The target is a cupin domain-containing protein from the TACK group.

Target sequence: MWKIIRSRESNFESYGKGVAEIKRLMRQSSSEGRFEGLGLLKVPSNGIFPKHIHPEREEIYYVLSGSGILMIEDSEVNVSEGDAVYISGNVQHGLKNPSIKDLLVLYATAFK

Starting binder: MKVREDDESIFIELMFEKNMSVDELKEINAKMYKEIDKKLKELGVEKKFKQAIFFEDGEVIVEIEIPKQKDKEINKKSEKVIEEVVNKYFG

All structures and binding outcomes here were computed, and none was measured in an experiment.

The first mutant combined E59D and E65I on the binder's fourth strand, where Glu59 formed a salt bridge with target Lys17 and Glu65 another with target Arg27. It ranked far worse than the starting design. Both bridges vanished, as did the one from binder Lys50 to target Glu36. Aspartate was probably too short to reach its partner, and isoleucine had no charge to offer.

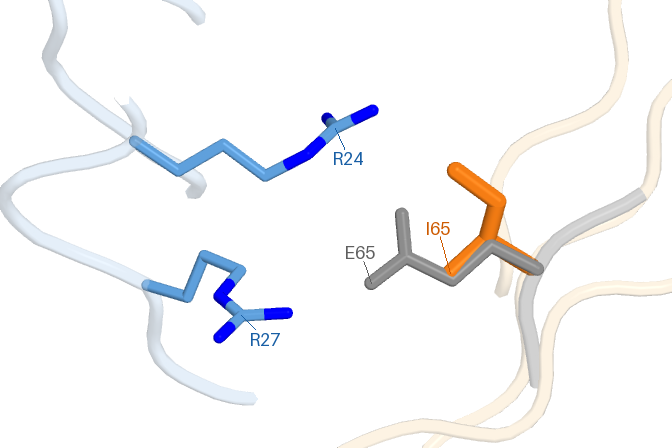
E65I near target Arg24 and Arg27, with the old side chain gray, the new one orange and target residues blue. Throughout, dashed lines are the polar contacts of just the one model drawn; the text goes by what most predictions agree on, which may be fewer bonds.

Y33L replaced a first-helix tyrosine lying against target Pro55 and Glu56. With it, K48L replaced a loop lysine that touched target Phe111 and hydrogen-bonded to Gln28 and the Lys112 backbone. Predicted affinity was lower. Leu33 only grazed Pro55, and Leu48 lost the Lys112 bond. The smaller surface at 33 or the nonpolar tip at 48 could have been responsible.

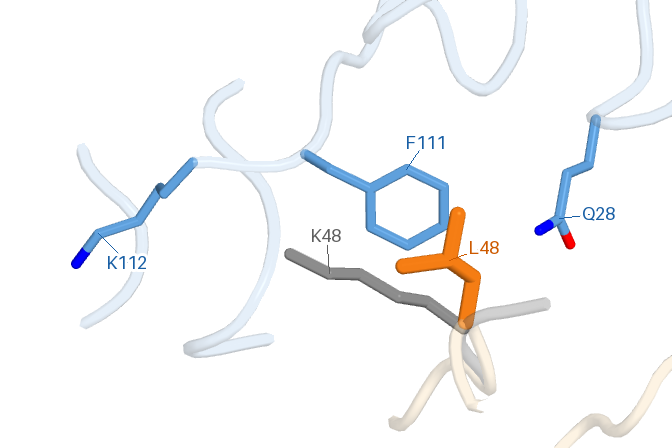
K48L beside target Gln28, Phe111 and Lys112.

V22W and N29D both altered the first helix. Val22 touched target Gln92, while Asn29 met target Pro55 and hydrogen-bonded to the target's Ile53 backbone. The mutant ranked better and became the incumbent, the design to beat. Trp22 spread across target Lys51, His52, Ile53 and Gln92, and binder Phe55 gained a backbone bond with Lys51. Asp29 stayed close to the target but lost its hydrogen bond. The broad indole ring was a plausible source of the gain, although neither swap was tested alone.

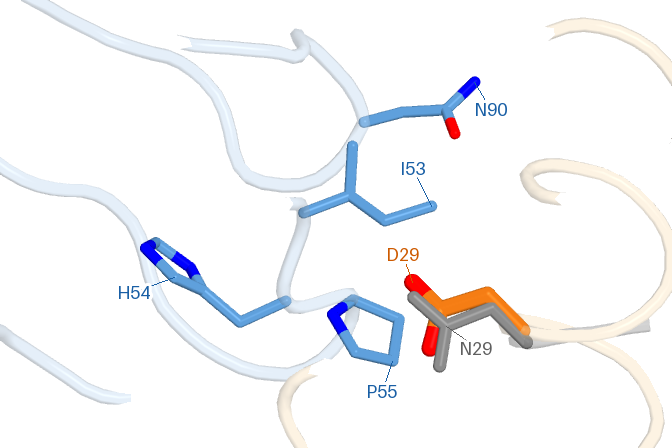
N29D among target Ile53, His54, Pro55 and Asn90.

Next, W22R replaced that ring, and E8D shortened a loop glutamate that touched target Arg27 and hydrogen-bonded to Ser29. The predicted effect was negative. Asp8 kept its bond and formed a salt bridge with Arg27. Arg22 paired with target Asp74 but brought positive charge near Lys51 and no longer covered His52 and Ile53. The new bridges apparently could not replace the lost packing.

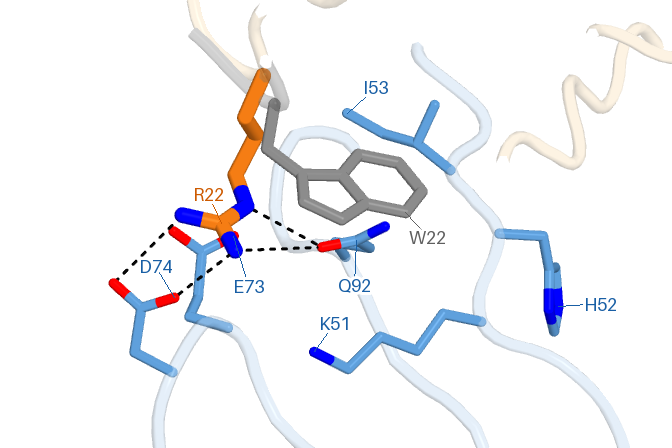
W22R with target Lys51, His52, Ile53, Glu73, Asp74 and Gln92.

S78Y enlarged a second-helix serine that had no lasting contact with the target. The ranking hardly moved, and the incumbent stayed. Tyrosine found no partner either, presumably because it lay away from the interface.

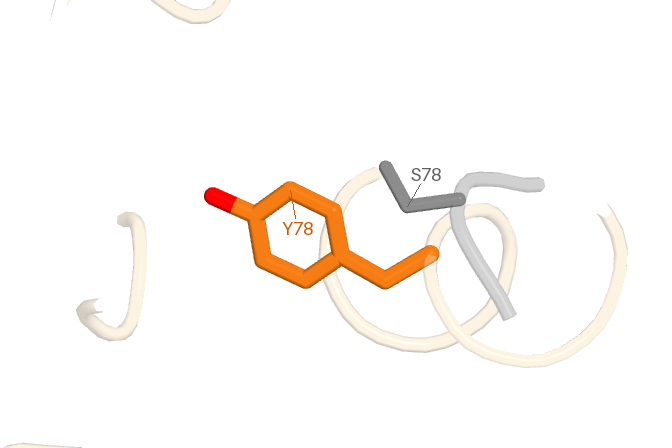
S78Y, with no target residue near enough to draw.

A30V changed a first-helix alanine that brushed target Pro55, and K48R changed the loop lysine contacting target Gln28, Phe111 and Lys112. This was a better predicted binder, and both swaps were carried forward. Val30 touched Pro55 and target Asn90 only lightly. Arg48 kept the lysine's contacts while approaching the like-charged target Arg34. The contacts did not clearly explain the improvement.

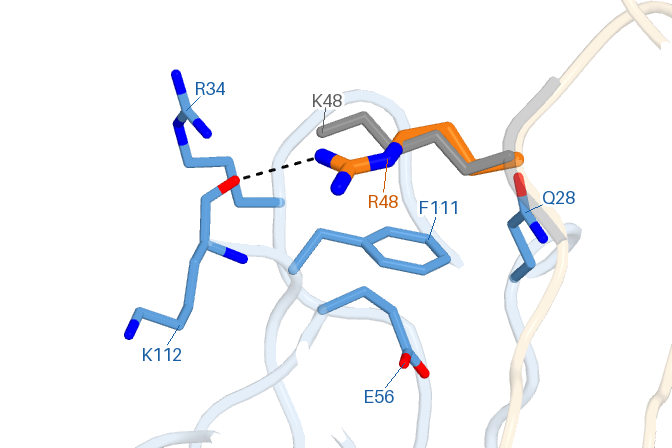
K48R amid target Gln28, Arg34, Glu56, Phe111 and Lys112.

R48Q then removed that arginine's charge, while D7P replaced a loop aspartate that skimmed target Arg27. Predicted affinity was about the same, so neither was kept. Pro7 made no persistent contact. Gln48 retained its backbone bond to target Gln28 and its contact with Phe111, but not the Lys112 bond. Neither that bond nor a positive charge seemed essential.

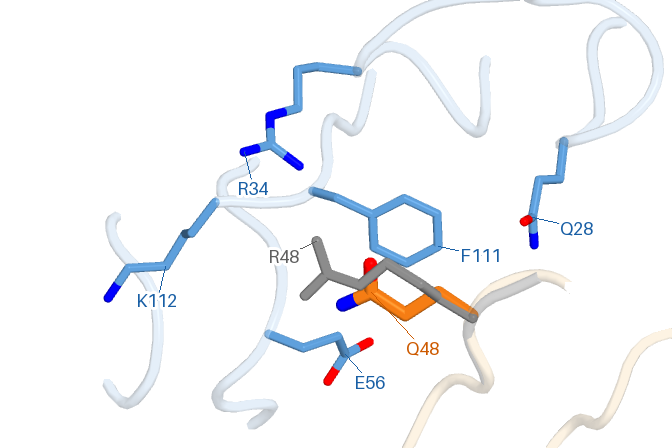
R48Q amid target Gln28, Arg34, Glu56, Phe111 and Lys112.

On the second strand, S9A removed a hydroxyl from a residue hydrogen-bonded to target Arg27. The mutant ranked level with the incumbent and was set aside. Alanine made only faint contact, but binder Asp6 and Glu65 may have held the arginine well enough.

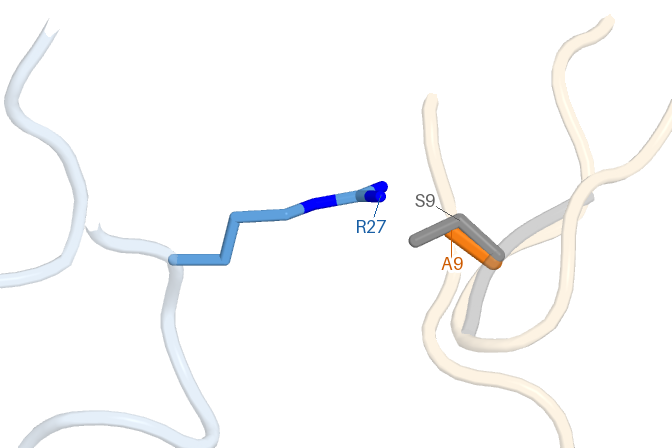
S9A next to target Arg27.

K26S shortened a first-helix lysine that formed a salt bridge with target Glu73 and rested against Asn90. The predicted effect was neutral, and lysine stayed. Ser26 hydrogen-bonded to Asn90, and binder Val30 settled against the same residue, perhaps offsetting the lost bridge.

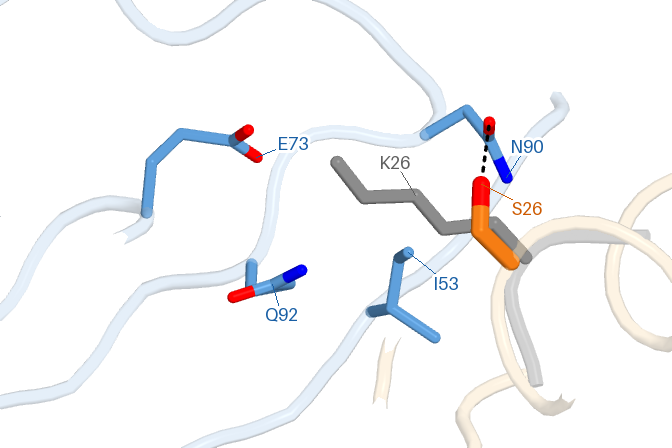
K26S near target Ile53, Glu73, Asn90 and Gln92.

E59F put an aromatic ring in place of the glutamate paired with target Lys17. It ranked neither better nor worse and was not adopted. Phe59 made no stable contact, so this bridge appeared dispensable. That pointed to E65I as the likelier liability in the first mutant.

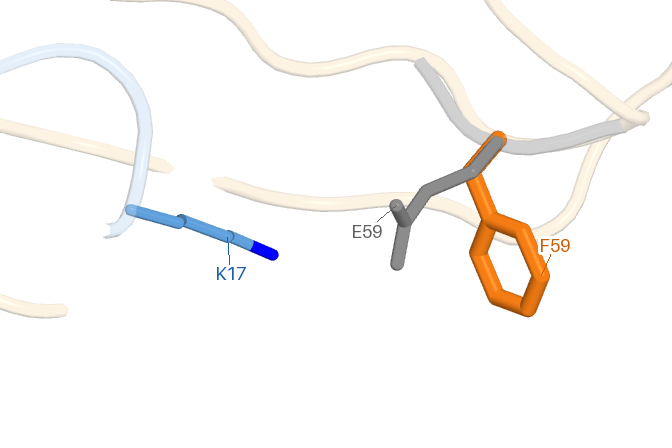
E59F with target Lys17.

D29L replaced the helix aspartate lying against target Ile53, His54 and Pro55, and F54E replaced a third-strand phenylalanine nestled against target Phe49, Pro50 and His52. Predicted affinity was much lower. The binder shifted, Leu29 kept only a glancing contact, and Trp22 left target Lys51 and His52. Glu54 made just a backbone bond with Lys51. A carboxylate probably suited this ring-lined patch poorly, though D29L may have shared the blame.

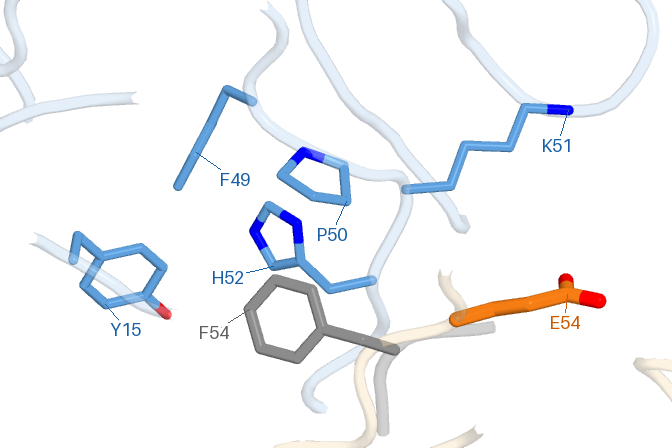
F54E with target Tyr15, Phe49, Pro50, Lys51 and His52.

K47I and F49I flanked binder Arg48 in its loop. Lys47 leaned on target Gln28, while Phe49 lightly touched target Glu56 and Phe111. The result was a far poorer predicted binder. Ile49 gained a backbone bond to target Arg57, but both Ile47 and Arg48 lost hold of Gln28. The β-branched side chains may have reshaped the loop.

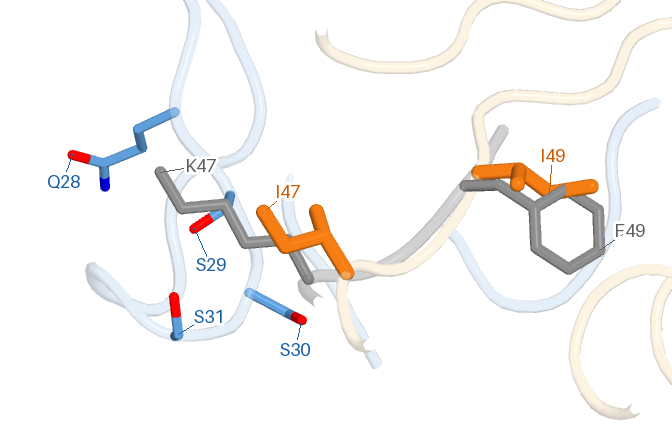
F49I and K47I with target Gln28, Ser29, Ser30 and Ser31.

R48F made the loop arginine beside target Gln28, Phe111 and Lys112 aromatic, and Q51G stripped the side chain from a third-strand glutamine whose backbone bonded to target Arg57. The pair ranked far worse. The backbone bonds from both positions survived, but the Lys112 bond went, and binder Lys50 left target Phe111. The ring may have displaced its neighbor, or glycine may have loosened the strand.

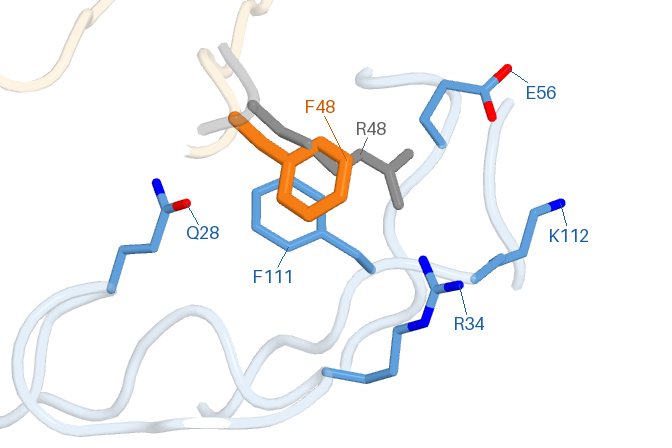
R48F amid target Gln28, Arg34, Glu56, Phe111 and Lys112.

D6Y replaced a loop aspartate salt-bridged to target Arg27, and E63T a fourth-strand glutamate that grazed target Tyr15 and Gly16. The predicted effect was strongly negative. Neither newcomer made firm contact, and binder Glu8 and Ser9 also lost contacts with Arg27. Asp6 had probably anchored this whole cluster, although it was never changed alone.

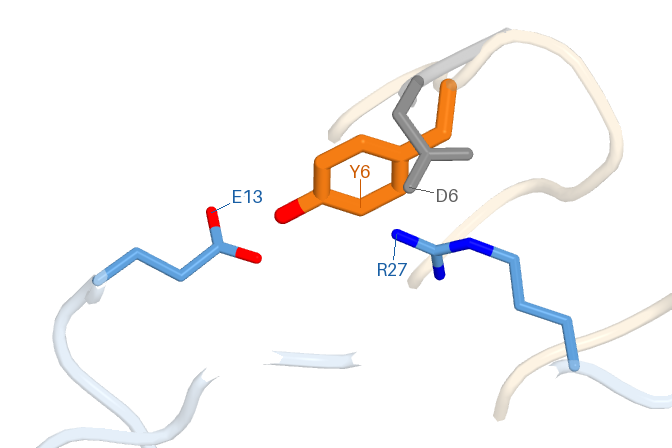
D6Y with target Glu13 and Arg27.

W22F shrank the helix ring covering target Lys51, His52, Ile53 and Gln92, while R48L replaced the loop arginine contacting target Gln28, Phe111 and Lys112. This mutant ranked worse. Phe22 reached only Gln92 and lacked the indole NH to hydrogen-bond with it, and Leu48 again missed Lys112. Either swap could have caused the decline.

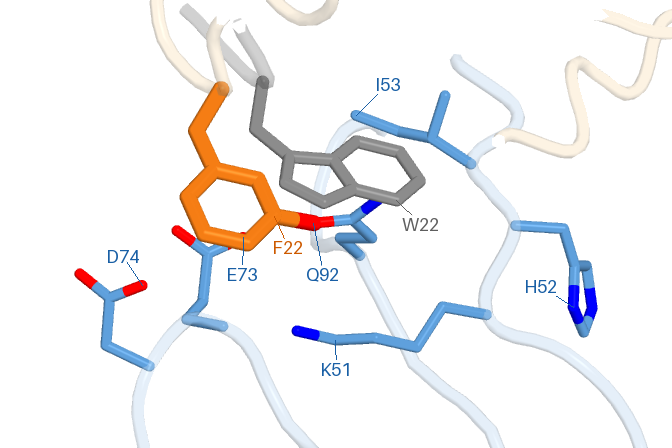
W22F with target Lys51, His52, Ile53, Glu73, Asp74 and Gln92.

R48W, on its own, placed a tryptophan at that same site beside target Gln28 and Phe111. Predicted affinity fell sharply. Trp48 lay against both, but binder Lys50 lost target Glu36 and Phe111, and binder Gln51 lost its backbone bond to target Arg57. The bulky ring seemingly disturbed the adjoining strand, as phenylalanine may have done.

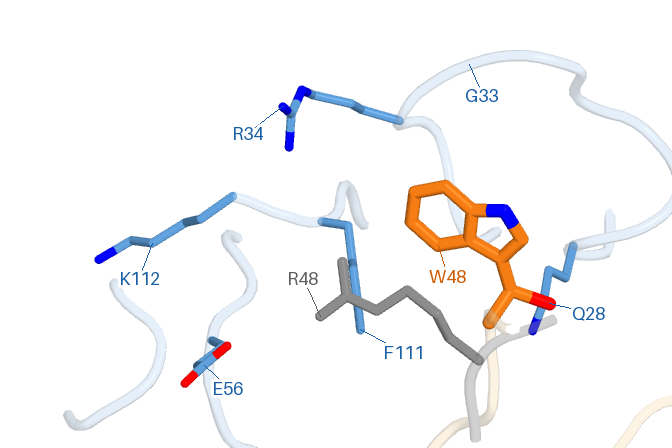
R48W amid target Gln28, Gly33, Arg34, Glu56, Phe111 and Lys112.

F49D changed the loop phenylalanine that skimmed target Glu56 and Phe111, and E59L removed the glutamate paired with target Lys17. The mutant was a poorer predicted binder. Asp49 hydrogen-bonded to the backbone of target Glu56 and Arg57, but binder Lys47 and Arg48 lost their contacts with target Gln28. Leu59 found no partner. Since losing Glu59 had been tolerated before, the rearranged loop was the likelier cause.

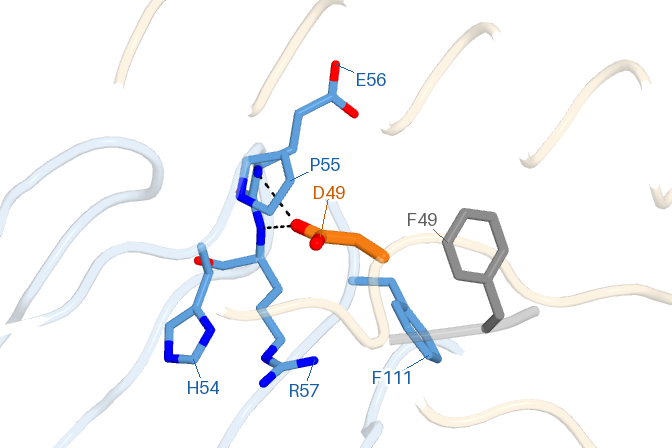
F49D with target His54, Pro55, Glu56, Arg57 and Phe111, the old binder overlaid on the new pose.

L25I exchanged a first-helix leucine, in light contact with target Ile53, for its isomer. It ranked better and became the incumbent. Ile25 touched the target just as lightly, but binder Lys26 now lay against target Ile53 and binder Val30 against target Asn90. The swap may have helped indirectly by adjusting how the helix sat.

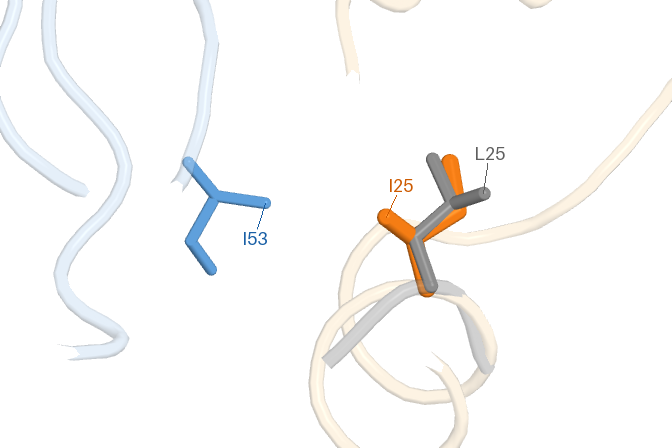
L25I next to target Ile53.

That mutant was the best overall. Carrying V22W, L25I, N29D, A30V and K48R, it ranked far better than the start, and its interface was predicted with confidence.

Final binder: MKVREDDESIFIELMFEKNMSWDEIKEIDVKMYKEIDKKLKELGVEKRFKQAIFFEDGEVIVEIEIPKQKDKEINKKSEKVIEEVVNKYFG

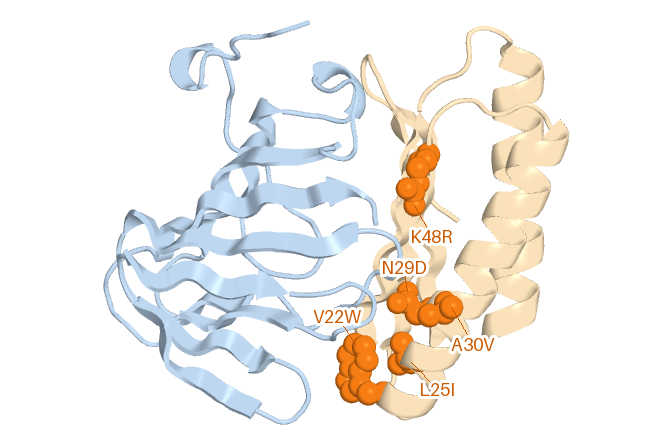
The final complex, with the target pale blue, the binder pale orange and the side chains changed from the start as orange spheres.

The predictions favored a binder whose third strand bonded, backbone to backbone, along the target's stretch from Lys51 to Arg57. Beside it, they favored aromatic surface: tryptophan at binder position 22 over target Lys51 to Ile53, tyrosine at 33 against target Pro55, and phenylalanine at 54 against target Phe49, Pro50 and His52. Acids at binder positions 6 and 65 suited target Arg27, and lysine at 50 suited target Glu36. Most of these preferences were inferred from paired swaps. Isoleucine at 25 helped on its own, whereas positions 9, 26, 59 and 78 tolerated the single swaps tried.

At binder position 48, the predictions favored a flexible polar side chain such as arginine or glutamine, in a loop that kept its hold on target Gln28. They disfavored bulky or hydrophobic residues there, along with swaps that pulled this loop away, stripped acids from around target Arg27, or traded broad aromatic contact for charge.